Mutants of an antibody Fv against a Steinernema lipocalin/cytosolic fatty-acid binding domain-containing protein

Target (residues written without a prefix): MSTLQLLLLAALFSFAASCDVNVTFVAMTAKPVFFQMKSFDGSLSKLYHFEKNQQEQKLRLTGKNCGMHTTEVSTYKDVDGKKGPLVKHSISILEGSGTITYWVVDDLRALMVARVGVMCALDCGGRG

Starting Fv (H: for heavy and L: for light, each chain numbered sequentially): VH: QVQLLQSGAELVRPGSSVKISCKASGYTFTDHDIHWVKQRPGQGLEWIGQIAIELGLAHYNGNFRDKATLTADKSSSTAYMHLSSLTSEDSAVYFCARAPLNTQDFDYWGQGTLVTVSA VL: DIQMTQSPASLSVSVGETVTITCRASENLYNNAIWYQQKQGKSPQLLVYAANKLFDGVPSRFSGSGSGTQYSLKINSLQSEDFGSYYCQHNADTPPTFGAGTKLEIK

In silico complex, binder last:
Amino acid sequence: MSTLQLLLLAALFSFAASCDVNVTFVAMTAKPVFFQMKSFDGSLSKLYHFEKNQQEQKLRLTGKNCGMHTTEVSTYKDVDGKKGPLVKHSISILEGSGTITYWVVDDLRALMVARVGVMCALDCGGRG
Amino acid sequence: QVQLLQSGAELVRPGSSVKISCKASGYTFTDHDIHWVKQRPGQGLEWIGQIAIELGLAHYNGNFRDKATLTADKSSSTAYMHLSSLTSEDSAVYFCARAPLNTQDFDYWGQGTLVTVSA
Amino acid sequence: DIQMTQSPASLSVSVGETVTITCRASENLYNNAIWYQQKQGKSPQLLVYAANKLFDGVPSRFSGSGSGTQYSLKINSLQSEDFGSYYCQHNADTPPTFGAGTKLEIK
């Protein structure tokens, strides 16, 4: 078995790893906002709505090959109680099992502020 | 040499308020979050909330949303907790604690501030 | 909220013995379990984080283990300075919550 074959097998084994990611969104604004996640399996969450500061919304992302797929967060203006224009679209690559926390702030972007047990690449909030 | 130094004990009447300070030294204040924890005798530890110093934003335990307000002053490297509408249930030792920006591992704690609410 | 059920509530043991304290979480913590020591009249001090990683300066006689919903703190060759209370915590979700504590009394 060649070195390249071993590396390819190791990469394929890594791709098969399961993920179980608990996501929490917290409103850090009193401004109304809609948001939605696209999971690493390509599915869209329902459209979530915050109207009060300190509101929370939790969801769970499960799947395979999560480290090779994007997870996306989109926030939208609230126009008369309905989804309005896109404000911010964030793309991350998540790997592992654990929790992540987003804060939705006054400019209506979702900022990743905590990760426990989950590795992140691309847009990871910039807090460290 | 990381140190969190809290303000002294408070003896206060029901219905009043108190503001506890937590002065940080030995590190760059904006590189960590400050959390607050309540300890009543015989009742263990309860998380009150956190303040993200660099963002100026606070997240509260739902049990404390109408009780506690968290603020910070970057220029003095001091975090504050304001407790309002005090009752005997608020008599406790209150700790500030430091955590890395994206975890809640409380690596350094203040010495605690005893608040006693008595009629 | 995730509930942390800590046992035992108290122990009375001799110097040199080995002690194990356990915490059961109501949900999977994904190894996001933390242990603190609190000596009488003092603030808590971090011992273990991420289930099994020792904080800087903590003696190697302390160790953490566990996964899923079950976690333990072990103290080998107990020293007289180890008496006090021990608390588990999770940081797997908001709010972080603590176990009720274990009071360790040295005979």

All structures and changes in binding described here are computed predictions, not measurements.

1. In the starting design, the first parent, L:Asn32 in CDR-L1 rests against target Val116, and L:Asn91 in CDR-L3 grazes Thr99 and Val116. If L:Asn32Trp + L:Asn91Leu were made, would predicted binding suffer? Prediction: No, it would hold about steady, and the parent stays. The tryptophan covers Val116 and reaches Gly117, while the leucine remains at the margin. Elsewhere, H:Glu54 settles against Arg127 and H:Leu101 loses its backbone hydrogen bond to that residue. There seems to be room for bulk here, though this pair gains nothing from it.

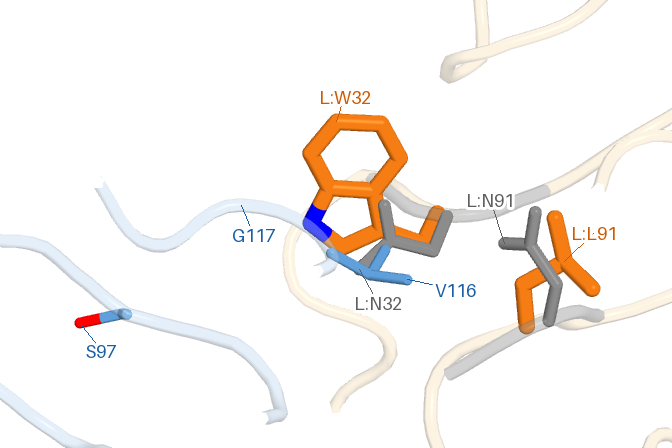
L:Asn32Trp + L:Asn91Leu near Ser97, Val116 and Gly117, with old side chains gray, new ones orange and target residues blue. Throughout, dashed lines are the polar contacts of just the one model drawn; a bond that most other predictions lack is treated as absent in the text.

2. H:Glu54 in CDR-H2 only brushes Arg127, and H:Asn102 in CDR-H3 skims the strand from Val113 to Val116, along with Gly128. Does H:Glu54Asp + H:Asn102Lys render the modelled Fv less effective at binding? Prediction: No, more effective, and this mutant becomes the parent. The shorter aspartate forms a salt bridge with Arg127, while the lysine lies near the like charge of Arg115. L:Asp93 now leans on Lys58 but loses its hydrogen bond to Thr24, and the hydrogen bonds from H:Leu101 to Arg127 and L:Tyr30 to Asn22 also go. The new salt bridge is the likeliest source of the gain, but neither replacement is tested alone.

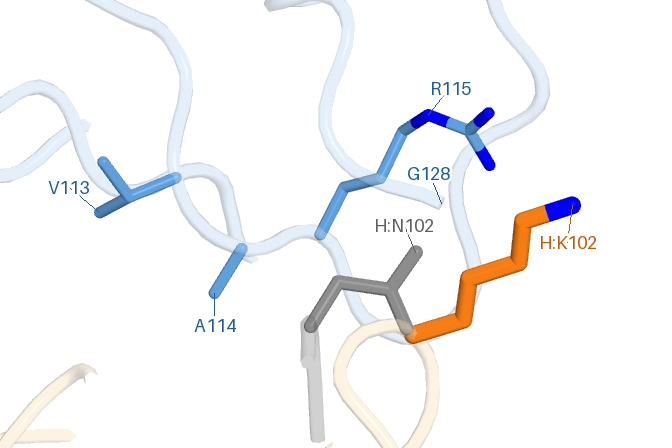
H:Asn102Lys beside Val113, Ala114, Arg115 and Gly128.

3. L:Ala92 in CDR-L3 makes only glancing contact with Thr99. Is the L:Ala92Leu mutant expected to bind more tightly than the parent does? Prediction: No, less tightly, and it is set aside. The leucine lies against Gly98 and its backbone hydrogen-bonds to Thr99, but the neighboring L:Asp93 no longer nestles against Lys58. The larger side chain may shift the loop, costing more than its added contacts return.

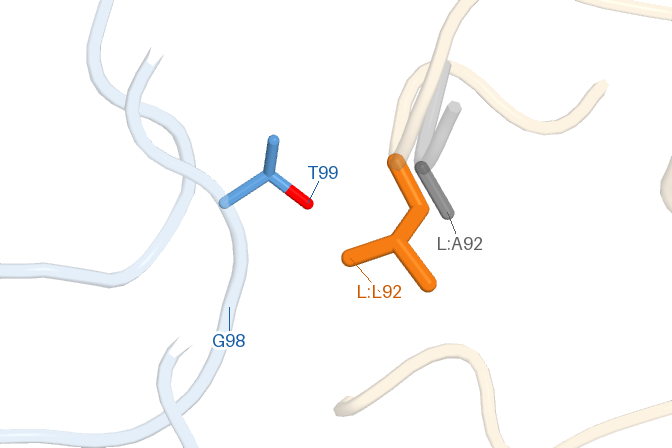
L:Ala92Leu beside Gly98 and Thr99.

4. H:Asp54 holds its salt bridge with Arg127, and H:Leu101 in CDR-H3 lies against the same arginine. Is H:Asp54Tyr + H:Leu101Val modelled as a stronger or weaker binder than the parent? Prediction: Much weaker, so the parent stays. The tyrosine touches Arg127 but cannot balance its charge, and the shorter valine scarcely reaches it. H:Leu55 gains contact with Leu111, and H:Gln104 with Ala114 and Val116, while Lys58 loses its packing against L:Asp93 and its hydrogen bond to the L:Thr94 backbone. A loosened grip on Arg127 probably explains the drop, and both replacements could contribute.

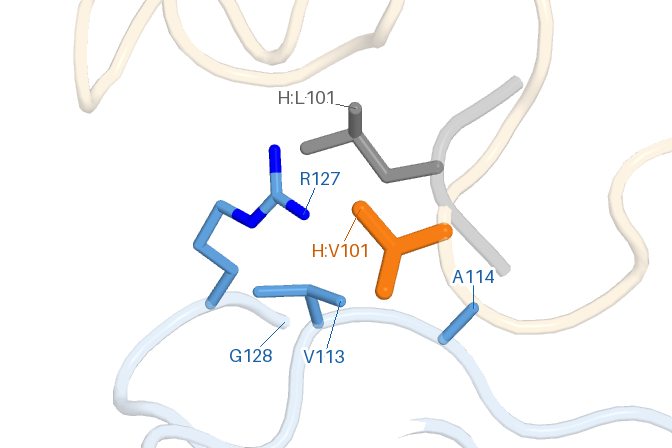
H:Leu101Val near Val113, Ala114, Arg127 and Gly128.

5. H:Leu57 in CDR-H2 sits on Met28 and Trp103. L:Tyr30 in CDR-L1 hydrogen-bonds to Asp20 and Arg60 and lies across Asp20, Ser97 and Gly98. If H:Leu57Glu + L:Tyr30Glu were made, would predicted binding suffer? Prediction: Yes, severely, and the parent is kept. The mutant cannot be placed reliably on the target, so its contacts are unknown. In the parent's arrangement, one carboxylate would face a hydrophobic patch and the other the negative Asp20, and either could be costly.

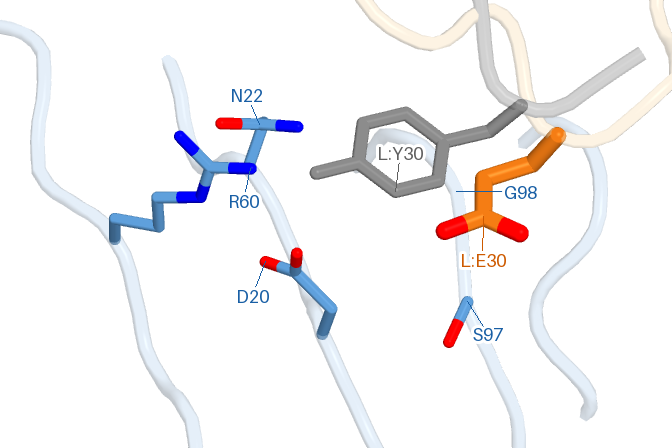
L:Tyr30Glu, overlaid on the parent's pose, near Asp20, Asn22, Arg60, Ser97 and Gly98.

6. H:Asp33 in CDR-H1 forms a salt bridge with Arg127. Does H:Asp33Thr render the Fv less effective at binding in the model? Prediction: Yes, less effective, and the parent stays. The neutral threonine finds no lasting contact with the target, and Lys58 again slips from its packing with L:Asp93 and its hydrogen bond with L:Thr94. Because this replacement stands alone, it is good evidence that the aspartate matters, most likely through its charge, even with H:Asp54 still present.

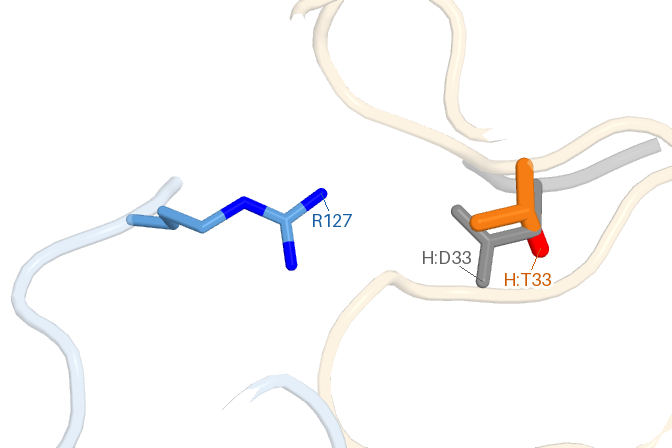
H:Asp33Thr near Arg127.

7. H:Leu57 covers Met28 and Trp103, and L:Asn32 touches Val116. Is the H:Leu57Ile + L:Asn32Ile mutant expected to bind more tightly than the parent does? Prediction: No, far less tightly, and it is dropped. Each isoleucine keeps the old contacts, the heavy-chain one adding Val105 and the light-chain one Thr99, and L:Tyr30 comes to rest on Asn22. However, H:His59 loses its hydrogen bond to Glu56, and the same contacts with Lys58 lapse as in the previous mutant. Side chains that branch close to the backbone may fit poorly and displace neighboring polar contacts, though which isoleucine is responsible is unresolved.

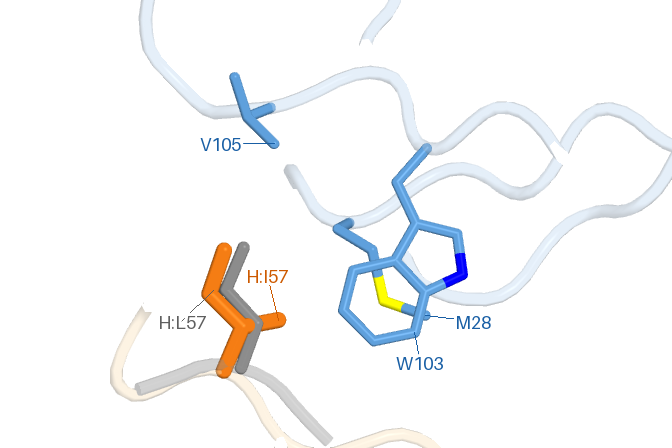
H:Leu57Ile beside Met28, Trp103 and Val105.

8. H:Pro100 in CDR-H3 has no persistent contact with the target, and L:Asn91 grazes Thr99 and Val116. Is H:Pro100Asn + L:Asn91Tyr modelled as a stronger or weaker binder than the parent? Prediction: Stronger, and it becomes the parent. The asparagine also stays clear of the target, and the tyrosine touches the same residues only lightly. H:Gln104 moves onto Val116 and L:Tyr30 regains its hydrogen bond to Asn22, while H:Leu101 leaves Arg127. The replaced residues' own contacts do not explain the gain, which may come from a reshaping of the loops.

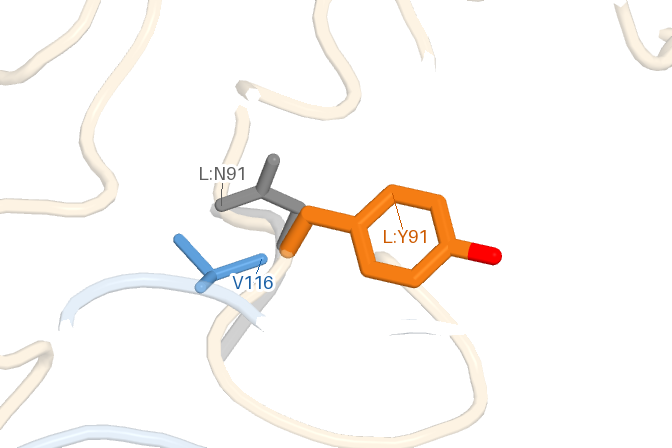
L:Asn91Tyr near Val116.

9. H:Leu57 lies on Met28 and Trp103, and L:Asp93 in CDR-L3 forms a salt bridge with Lys58. If H:Leu57Asp + L:Asp93Thr were made, would predicted binding suffer? Prediction: Yes, greatly, so the parent stays. No trustworthy arrangement of the complex emerges. The pair puts a charge where a hydrophobic side chain sat and removes the charge that complemented Lys58. Both are plausible liabilities, and their shares cannot be separated.

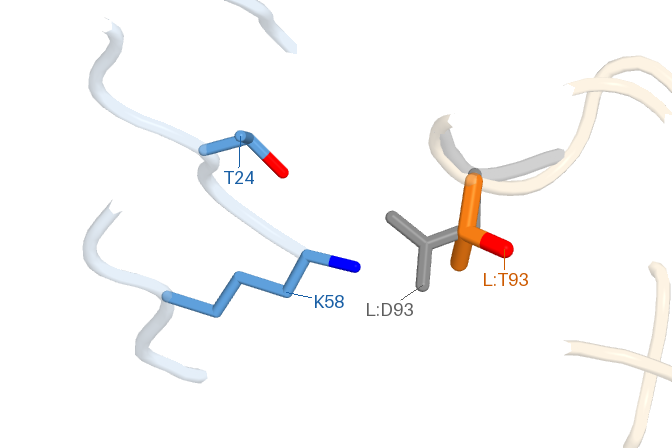
L:Asp93Thr, overlaid on the parent's pose, near Thr24 and Lys58.

10. L:Tyr30 now hydrogen-bonds to Asp20 and Asn22 and lies against Asp20, Ser97 and Gly98. Does L:Tyr30Lys render the modelled Fv less effective at binding? Prediction: No, more effective, and this mutant becomes the parent. The lysine preserves the packing and the hydrogen bond to Asn22 and adds a salt bridge with Asp20. That attraction apparently outweighs the nearby positive charge of Arg60, a reading that also fits the poor predicted result when glutamate occupied this position.

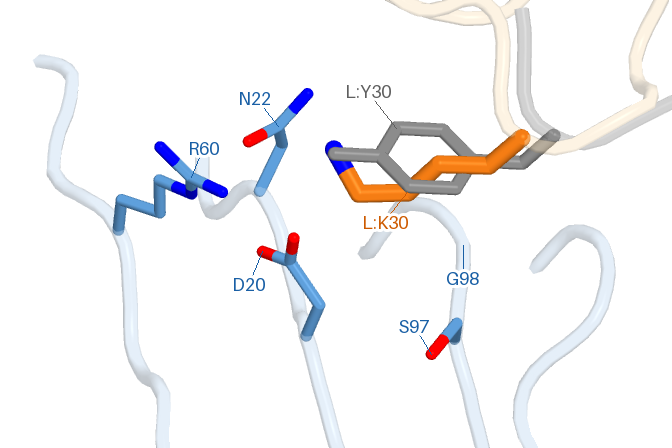
L:Tyr30Lys among Asp20, Asn22, Arg60, Ser97 and Gly98.

11. H:Leu57 rests on Met28 and Trp103. Close by in CDR-H2, H:His59 lies against Val26, Met28 and Trp103 and hydrogen-bonds to Glu56. Is the H:Leu57Asn + H:His59Tyr mutant expected to bind more tightly than the parent does? Prediction: No, far less tightly, and the parent is kept. Both new residues retain the old contacts, and the tyrosine also presses on Glu56. Yet the framework residue H:Tyr60 loses its packing and backbone hydrogen bond with Gln54, and L:Asp93 loses a hydrogen bond to Thr24. The polar asparagine may suit the hydrophobic patch poorly, or the larger ring may push the adjoining backbone away.

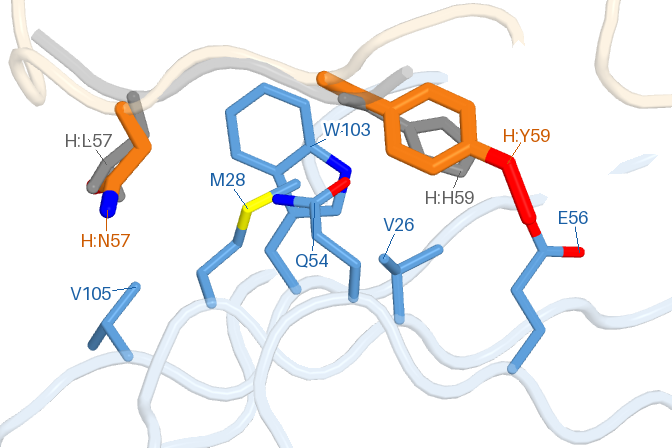
H:Leu57Asn + H:His59Tyr near Val26, Met28, Gln54, Glu56, Trp103 and Val105.

12. H:Asp54 pairs with Arg127, and H:Leu57 contacts Met28 and Trp103. Is H:Asp54Leu + H:Leu57Ile modelled as a stronger or weaker binder than the parent? Prediction: Much weaker, and it is set aside. Its position on the target is too uncertain for contacts to be read. Leucine cannot form the salt bridge, and isoleucine at H:57 has already appeared in a mutant that fared poorly, so the two changes may compound each other.

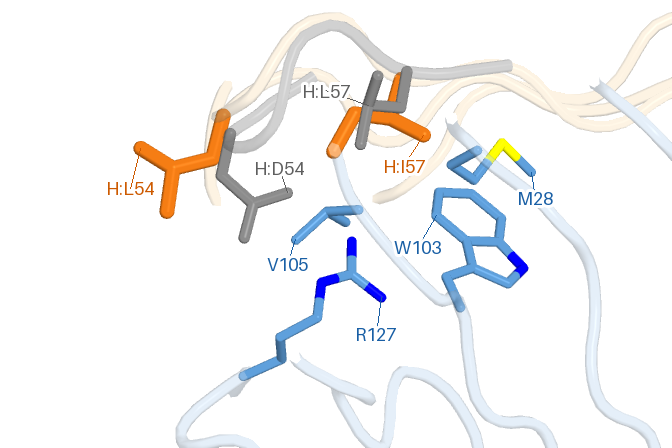
H:Asp54Leu + H:Leu57Ile, overlaid on the parent's pose, near Met28, Trp103, Val105 and Arg127.

13. H:Ala52 in CDR-H2 sits against Trp103, and in the current parent L:Tyr91 rests on Val116. If H:Ala52Phe + L:Tyr91Gly were made, would predicted binding suffer? Prediction: Yes, heavily, and the parent stays. The phenylalanine reaches Trp103, Val113 and Arg127, while the glycine hardly meets Thr99 or Val116. H:Leu101 returns to Arg127, but H:Leu55 comes away from Leu111 and H:Tyr60 no longer lies against Gln54. The ring may crowd a space sized for alanine, and glycine may leave CDR-L3 less well supported.

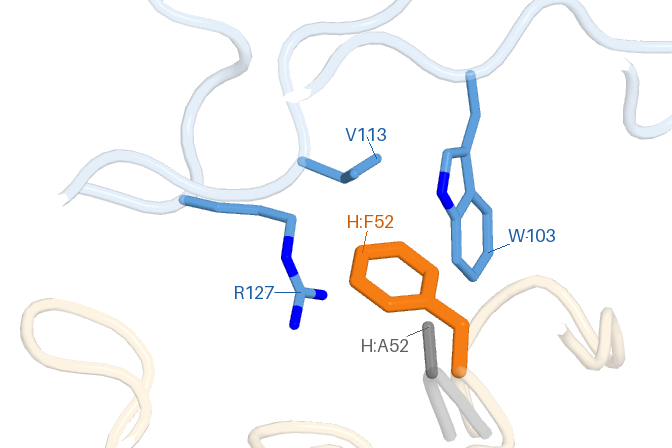
H:Ala52Phe beside Trp103, Val113 and Arg127.

14. H:Asp54 forms its salt bridge with Arg127. L:Lys30 pairs with Asp20, hydrogen-bonds to Asn22 and lies along Ser97 and Gly98, near Arg60. Does H:Asp54Ile + L:Lys30Arg render the Fv less effective at binding in the model? Prediction: Yes, less effective, and the parent stays. The isoleucine makes only faint contact with Arg127. The arginine keeps the packing, the salt bridge and the proximity to Arg60, but hydrogen-bonds to the Asp20 backbone instead of Asn22. The L:Ala92 backbone gains a hydrogen bond to Thr99, and H:Leu55 leaves Leu111. Losing the charge at H:54 is the likelier cause, though the arginine is not tested alone.

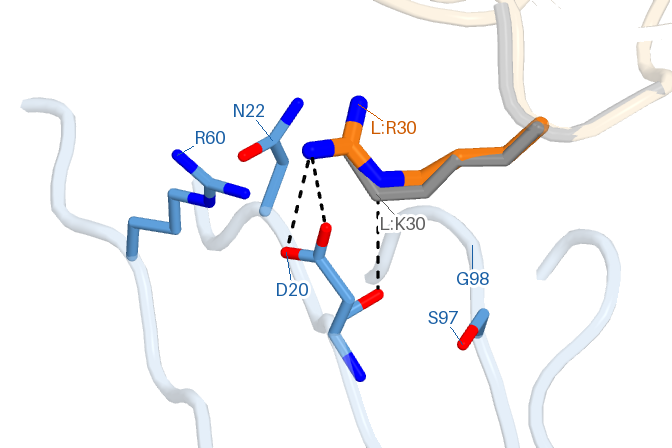
L:Lys30Arg among Asp20, Asn22, Arg60, Ser97 and Gly98.

The best design overall is mutant 10, which carries H:Glu54Asp + H:Pro100Asn + H:Asn102Lys + L:Tyr30Lys + L:Asn91Tyr. It is predicted to bind far better than the starting Fv, and its interface is modelled with confidence.

Final sequence: VH: QVQLLQSGAELVRPGSSVKISCKASGYTFTDHDIHWVKQRPGQGLEWIGQIAIDLGLAHYNGNFRDKATLTADKSSSTAYMHLSSLTSEDSAVYFCARANLKTQDFDYWGQGTLVTVSA VL: DIQMTQSPASLSVSVGETVTITCRASENLKNNAIWYQQKQGKSPQLLVYAANKLFDGVPSRFSGSGSGTQYSLKINSLQSEDFGSYYCQHYADTPPTFGAGTKLEIK

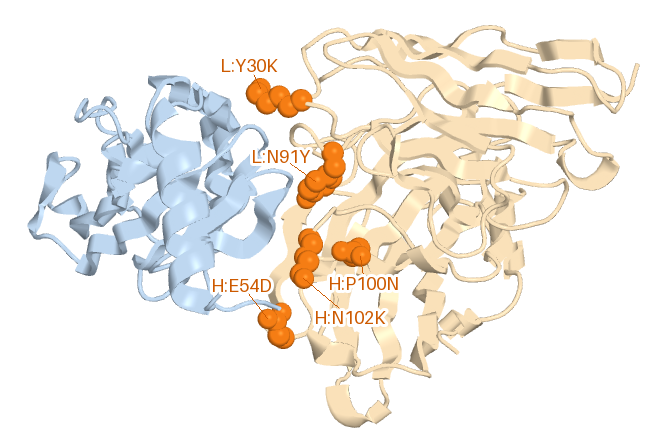
The whole final complex, with the target pale blue, the Fv pale orange and the side chains that differ from the start shown as orange spheres.

For this target, the predictions favor complementary charges around a closely fitted hydrophobic patch. Arg127 is best met by aspartates at H:33 and H:54, Lys58 by L:Asp93 and the L:Thr94 backbone, and Asp20 by lysine at L:30. The single replacements at H:33 and L:30 give the clearest evidence. The patch of Val26, Met28, Trp103 and Leu111 is covered by a small H:Ala52, leucines at H:55 and H:57, and H:His59, which also hydrogen-bonds to Glu56, while the adjoining backbone holds Gln54. Val116 is met by L:Asn32, L:Tyr91 and H:Gln104.

The predictions argue against removing the aspartates, placing an acid beside Asp20, or adding bulk at L:92 and possibly H:52. Every mutant that replaces H:Leu57 is predicted to bind far worse, even with isoleucine, although each also carries a second change. Extra contact at a replaced residue is a poor guide, since it often comes with the loss of established contacts at Lys58, Glu56 or Gln54.